Engineer: The target is a bacterial ACT domain-containing protein: MVEAPRQGGGLKVSILKQYSVFMANRPGSLAKLTALFGDANVNIVGIASEVRDDSGLVRIAVEGDGDTSGILSRAGFASVESRLLSVEAEDTPGSLAEISKRLGDGGINITTVYGTSLSTQVSRILVAVENADDAYKLLAAGE

The starting minibinder is: EDEIRRVFRRLARRFGLRVEVEEENDDDGDDPTLTFRAEAKDPLTEEDAEAIARFLKRHLDYPFSIRQIDPNSLEITVIIPAR

The two are predicted to dock like this:
């Protein structure tokens, strides 16, 4: 049995910024974008991409209060800034299903889910929802 | 600047938004900017915001950024580079 970090009987939850970045579907486009963030010391917490024939969408979760929108805009990228939940949970097969069920039972719609590993025992699940404040309260309270 | 406003009037009609100029910034040291507030009657989903961004990318020849400031409102800043 592995004990993941827990907080107040709920999940460890925070609210981050997500940037939906639109770019050409060409070799090197993602590398250019990630190099831009590296040069600006922007901490990328998670990244997910959707590629279509002639365009792409990259979702990037970041930490901090930096001017990421300004950085993206000055580099010529079109982007949408929105809010995203970061949920730290046990790195087990059922963790995402539990989070999804709790949000659904509370009437909260999930639009995007992606994740990353924090350690061998803990994963970070990134969840875009329509009402981040309600979702935060629901998950942090253990209900 | 007239071109930008025409694109935003089309945006408003296409997506059922109320769009107003919120700020015009023409500081000497920075590129000029023009900021619009776009408000919807119903809450905007992430898909709605993405469709709006794609419309602007297609029709607007200037760099821009979008920030969702509340469920019904977007703040759209257009950067007007000096040539």
């Amino acid at each position: 049995m592995v004990e993941a970090p827990r907080q107040g009987g709920g999940l460890k939850v925070s609210i981050l910024k997500q940037y939906s970045v639109f770019m050409a579907n060409r070799p090197g486009s993602l590398a250019k974008l990630t190099a831009l963030f590296g040069d600006a010391n922007v901490n990328i917490v998670g990244i997910a991409s959707e590629v279509r024939d002639d365009s792409g969408l990259v979702r990037i979760a970041v930490e901090g209060d930096g001017d990421t929108s300004g950085i993206l805009s000055r580099a010529g990228f079109a982007s949408v800034e929105s809010r995203l939940l970061s949920v730290e949970a046990e790195d087990t097969p059922g963790s995402l299903a539990e989070i999804s069920k709790r949000l659904g039972d509370g009437g909260i719609n999930i639009t995007t889910v992606y994740g990353t590993s924090l350690s061998t025992q803990v994963s970070r699940i990134l969840v875009a929802v329509e009402n981040a404040d309600d979702a935060y309260k629901l998950l942090a309270a253990g209900e | 600047e007239d071109e930008i406003r025409r694109v935003f009037r089309r945006l408003a009609r296409r997506f059922g938004l109320r769009v107003e100029v919120e700020e015009e910034n023409d500081d000497d040291g920075d590129d000029p900017t023009l900021t619009f507030r776009a408000e919807a009657k119903d809450p905007l989903t992430e898909e709605d915001a993405e469709a709006i961004a794609r419309f602007l990318k297609r029709h607007l020849d200037y760099p821009f950024s979008i920030r969702q400031i509340d469920p019904n409102s977007l703040e759209i800043t257009v950067i007007i580079p000096a040539r």

Analyst: Every structure and binding outcome here is computed, and none is measured.

Engineer: What is the predicted binding consequence of the binder mutation Q68E?

Analyst: Improvement. On strand 3, E68 keeps the backbone hydrogen bond to target E81 and adds packing against target V80 and S82. Binder D31 also gains a salt bridge to target R74, so the benefit may not be purely local. This becomes the running best.

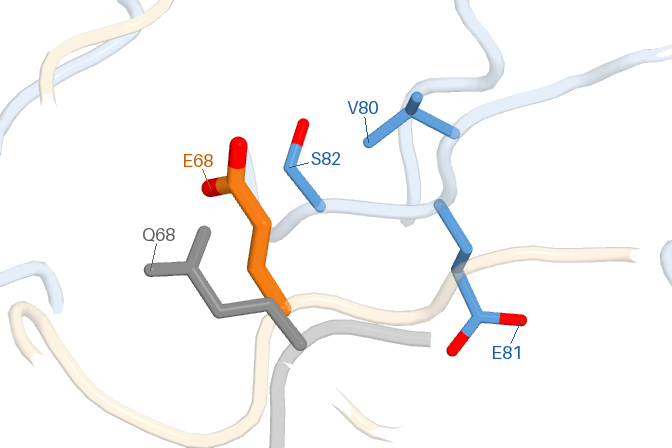
Q68E, with the old side chain gray, the new one orange, and target V80, E81 and S82 blue. Dashes in these pictures mark polar contacts in a single prediction; only those that persist from model to model count as bonds in the text.

Engineer: Is the I66T variant predicted to bind more tightly than the running best?

Analyst: No, about as tightly, so I66 stays. Both strand 3 residues rest against target V80 and hydrogen-bond to target E81 through the backbone. Threonine branches like isoleucine, which may preserve the fit.

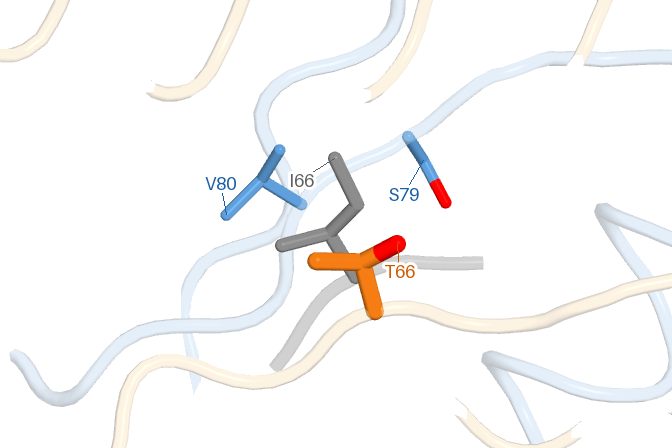
I66T beside target S79 and V80.

Engineer: True or false: A49V, E50F, I66F and E68L together would favor predicted binding.

Analyst: False; they would strongly disfavor it, and the binder has no reliable placement. On helix 2, phenylalanine cannot replace E50's salt bridge to target R59, though any of the four mutations could contribute.

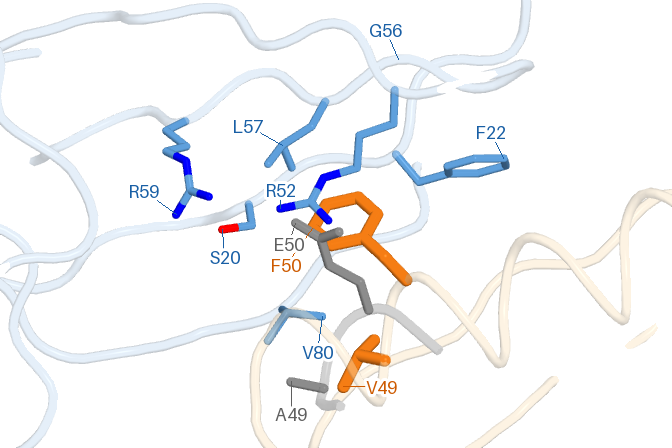
E50F and A49V near target F22, R59 and V80.

Engineer: What verdict describes the expected effect of E46R, E50K, F64G and I66S on binding?

Analyst: Decline. It is large, with no dependable pose. Two helix 2 glutamates that paired with target R59 turn positive, plausibly repelling it, while strand 3 loses the hydrophobic side chains that covered target A78 and V80.

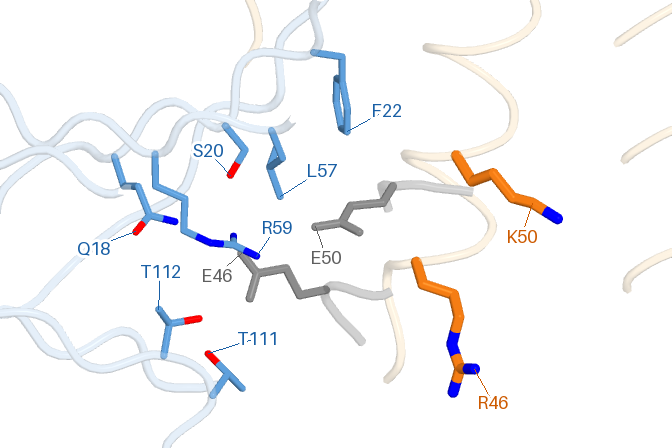
E46R and E50K laid onto the earlier pose, near target Q18, R59 and T112.

Engineer: Does E46L tighten modelled binding?

Analyst: Yes, and it is carried forward. On helix 2, E46 made a salt bridge to target R59 and a hydrogen bond to target T112, whereas leucine only grazes target Q18, S20, R59, V80 and S82. Binder D31's salt bridge and binder E68's packing on target V80 also disappear. These contacts don't explain the gain.

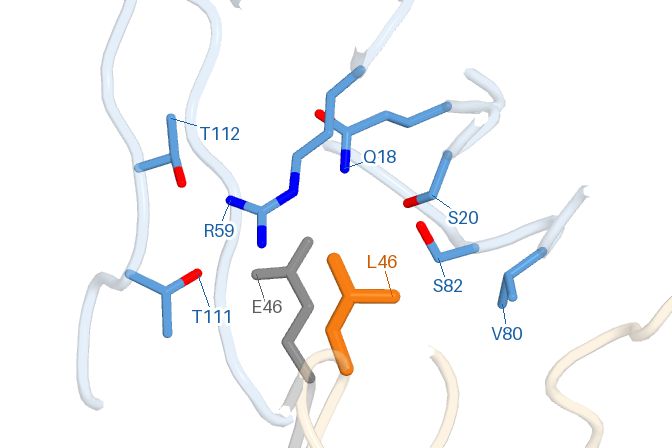
E46L among target Q18, R59 and T112.

Engineer: True or false: A53V, R54A, R67V and E68P are expected to favor binding.

Analyst: False; the prediction is far worse, and the pose uncertain. Binder A53 and R54 lay against target F22, and binder R67 paired with target E81. Proline at 68 also lacks the backbone NH used in strand pairing, but no single cause is isolated.

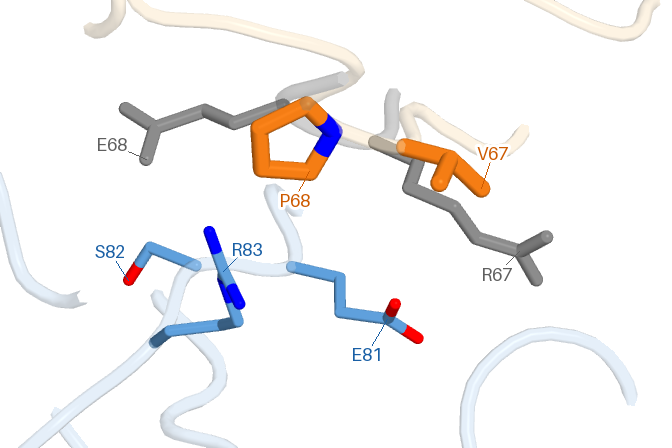
E68P and R67V laid onto the earlier pose, beside target E81, S82 and R83.

Engineer: What does A53M alone mean for predicted binding?

Analyst: Decline, and a steep one. The small helix 2 alanine sat against target F22; with methionine, no convincing pose emerges. The longer side chain may lack room among its present neighbors.

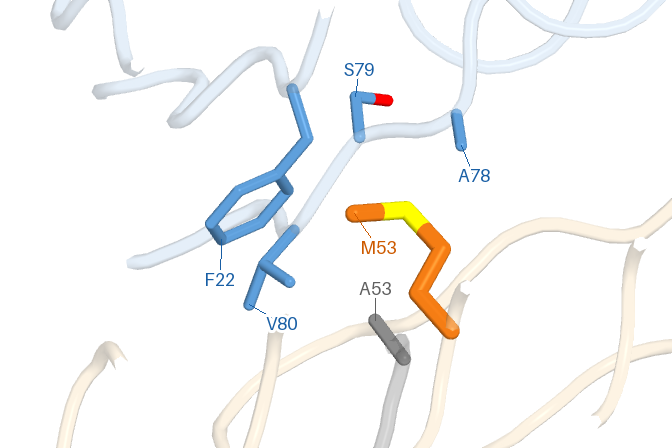
A53M near target F22, A78 and V80.

Engineer: Is G29Y expected to bind more tightly than the running best?

Analyst: No, about the same, so it is set aside. Neither residue at this loop position makes lasting contact with the target.

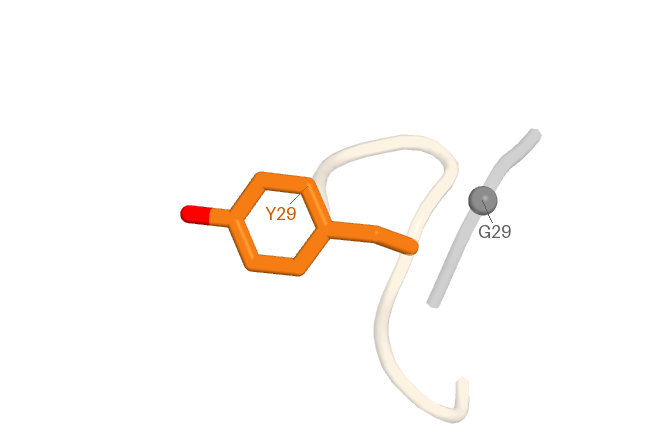
G29Y, with no target residue close enough to draw.

Engineer: True or false: L46W, R54V, F64R and I79N would favor computed binding.

Analyst: False; they would greatly disfavor it. The pose shifts, with binder W46 reaching target F22 while binder positions 54 and 57 leave that ring. Binder R64 hydrogen-bonds to target S73 instead of packing on target A78, and strand 4's position 79 loses its faint contact. The new contacts apparently cannot replace the old.

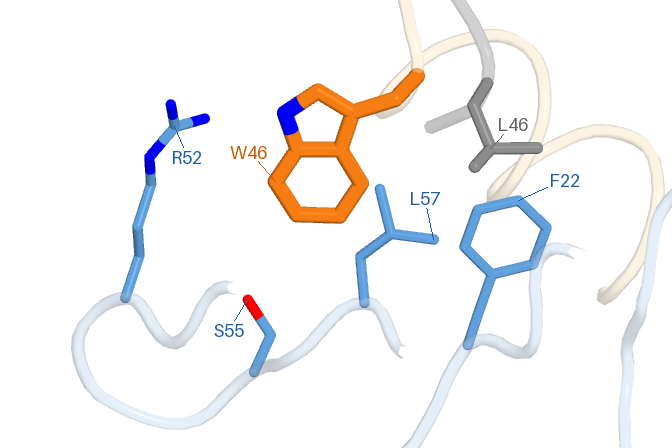
L46W near target F22 and L57, with the old binder laid onto the new pose.

Engineer: Give a verdict on the predicted binding effect of P71E.

Analyst: None. This binder loop residue has no steady target partner before or after, so the added charge probably matters little. P71 stays.

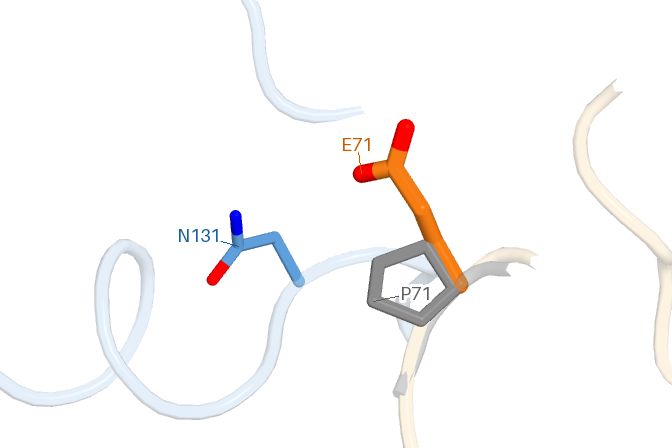
P71E with target N131.

Engineer: Do L46V, E50H, R54Y and F64L give tighter predicted binding?

Analyst: No, much weaker, in a shifted pose. Binder H50 touches target F22 and L57 but lacks glutamate's hydrogen bond to target S20 and salt bridge to target R59. Binder Y54 still meets target F22, while binder L64 gives up the packing on target A78.

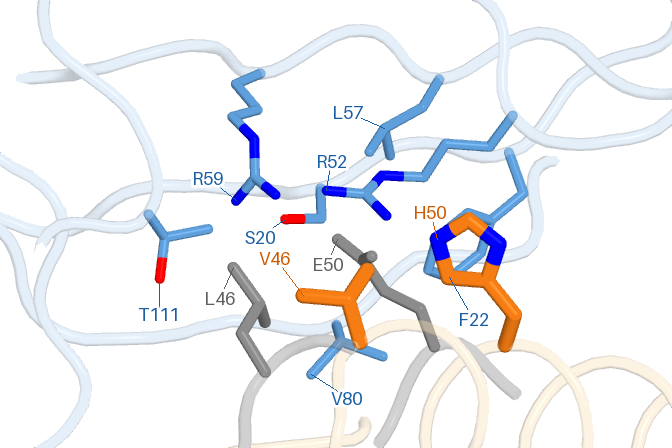
E50H and L46V near target S20, L57 and R59.

Engineer: True or false: T45K, L46D, E50W and K57F would favor modelled binding.

Analyst: False; it falls sharply, with no trustworthy pose. Tryptophan removes the carboxylate facing target R59, and phenylalanine replaces a helix 2 lysine lying against target F22 and A78. Lost pairing and crowding are both possible.

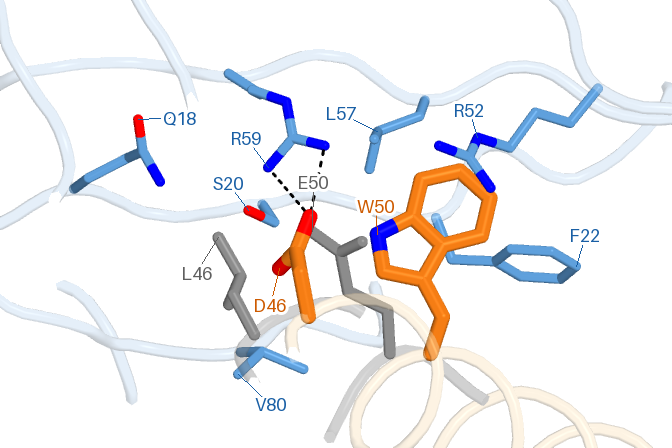
E50W and L46D near target Q18, S20 and R59.

Engineer: How does E50M affect expected binding?

Analyst: Decline. Methionine keeps the contact with target F22 but loses the polar links to target S20 and R59. Binder I66 also loses its backbone hydrogen bond to target S79. This single mutation suggests that a long side chain at 50 is insufficient without the carboxylate.

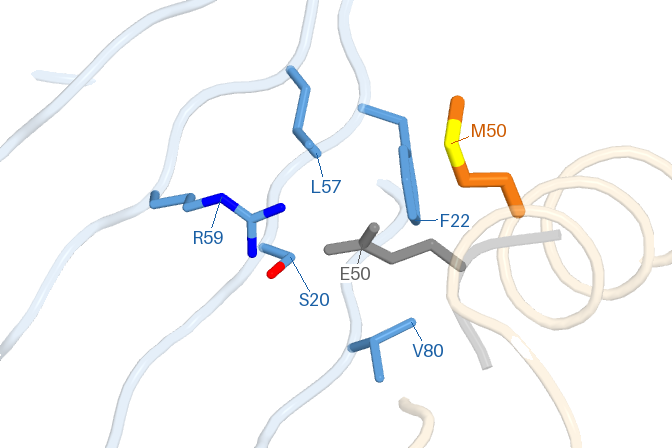
E50M beside target S20, F22 and R59.

Engineer: Does A53V alone bind more tightly in the prediction?

Analyst: No, far less tightly. Valine meets target A78 instead of F22, the binder shifts, and its E50 loses target S20 and R59. Branching so near the helix backbone may spoil the close fit.

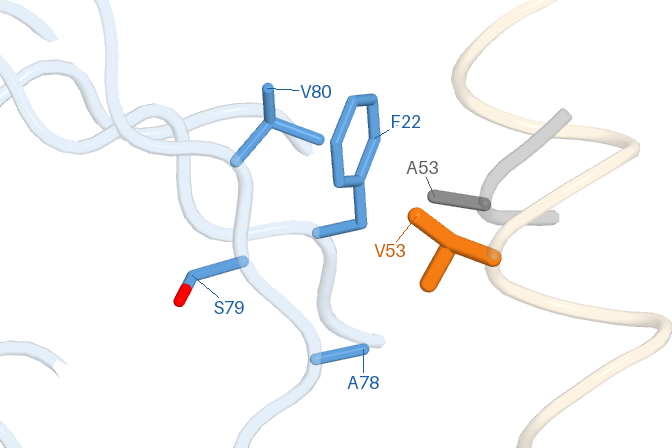
A53V near target F22 and A78.

Engineer: True or false: L46Y, E50Q, P63D and I79T are predicted to favor binding.

Analyst: False; they are predicted to disfavor it heavily. In a shifted pose, binder Y46 takes over the hydrogen bond to target S20, and neutral Q50 cannot form the salt bridge. Binder D63 gains target S73 and R74, but binder R54, K57 and F64 lose packing on target F22 or A78.

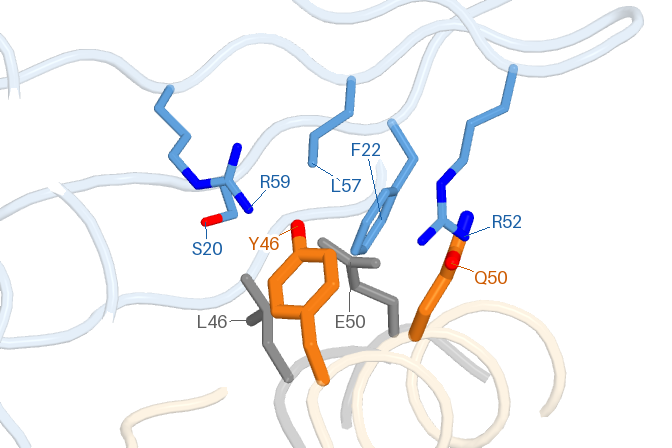
L46Y and E50Q near target S20, F22 and R59, with the old binder laid onto the new pose.

Engineer: What verdict sums up E50S for computed binding?

Analyst: Decline, by a wide margin. Serine touches target F22 but, short and uncharged, holds neither target S20 nor R59. The binder moves, and its R54, K57 and F64 lose packing, suggesting that E50 helps position the whole interface.

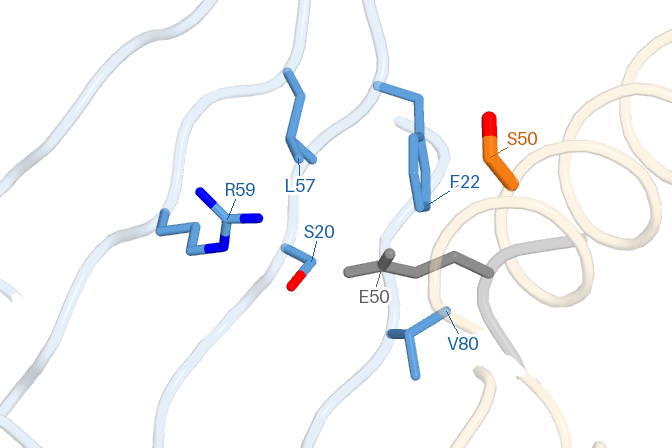
E50S beside target S20, F22 and R59.

Engineer: Are G29Y, A53M, K57V and R67K together expected to tighten binding?

Analyst: Yes, and all four join the running best. Binder M53 spreads across target F22, A78, S79 and V80, and binder A49 now packs against target V80. Binder V57 keeps target F22 but releases A78. Binder K67 touches target E81 without arginine's salt bridge, and Y29 has no steady contact. Since A53M alone fares so poorly, shortening residue 57 may make room for methionine, though that pair is never isolated.

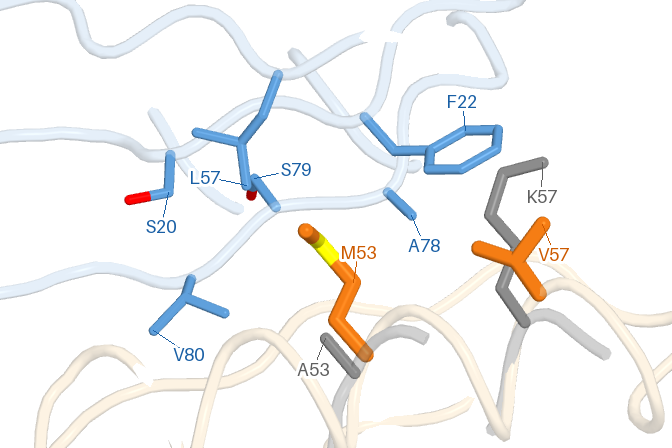
A53M and K57V near target F22, A78, S79 and V80.

Engineer: True or false: L46V, P63N, F64I and I66Y would favor predicted binding over the running best.

Analyst: False; it would be far weaker. Binder V46 and N63 reach target S82 and G76 respectively, and binder Y66 keeps target V80. However, position 66 loses its backbone hydrogen bonds to target S79 and E81, and binder I64 only brushes target A78. Disturbed strand pairing is a plausible cause.

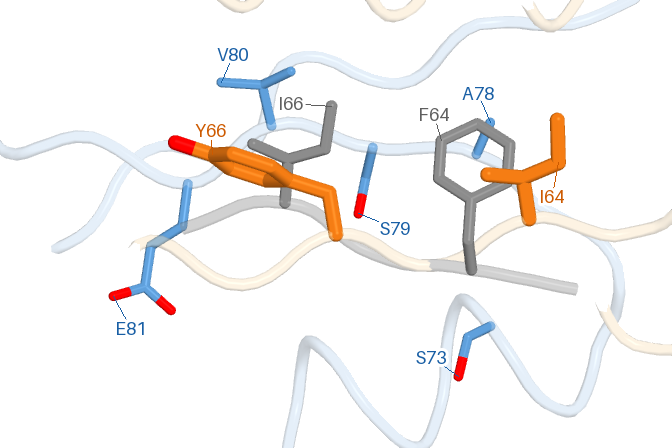
I66Y and F64I along target A78, S79, V80 and E81.

Engineer: Which design is best overall?

Analyst: The one carrying G29Y, E46L, A53M, K57V, R67K and Q68E, predicted to bind far better than the start, with a confidently modelled interface: EDEIRRVFRRLARRFGLRVEVEEENDDDYDDPTLTFRAEAKDPLTLEDAEAIMRFLVRHLDYPFSIKEIDPNSLEITVIIPAR

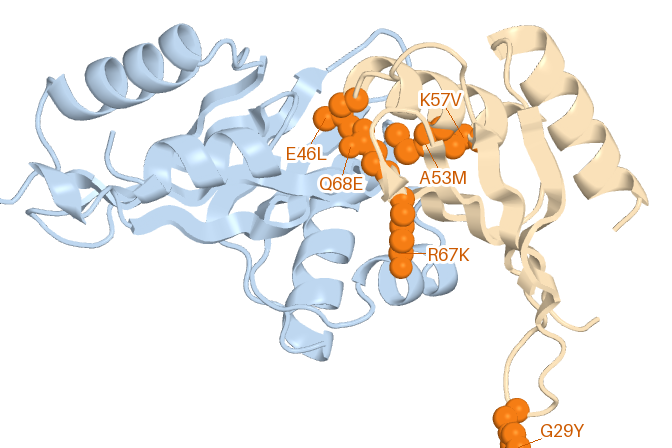
The whole final complex, with the target pale blue, the binder pale orange and side chains that differ from the start as orange spheres.

Engineer: What does this target want from a binder?

Analyst: The predictions favor a helix and a strand working together. On helix 2, they favor glutamate at 50 to engage target S20 and R59, with binder M53, R54 and V57 around target F22. Methionine at 53 is favored only in the combination that includes the shorter V57. Leucine is preferred to glutamate at 46, for unclear reasons.

On strand 3, they favor backbone pairing from binder 66 and 68 to target S79 and E81. The preferred side chains are phenylalanine at 64 over target A78, isoleucine or threonine at 66 over target V80, and glutamate at 68 against target S82. The loop mutations at 29 and 71 matter little alone.

They disfavor replacing binder E50 or putting valine at 53. Aromatics at 46 or 66, proline at 68 and replacements for F64 also look risky, though those appear only alongside other mutations.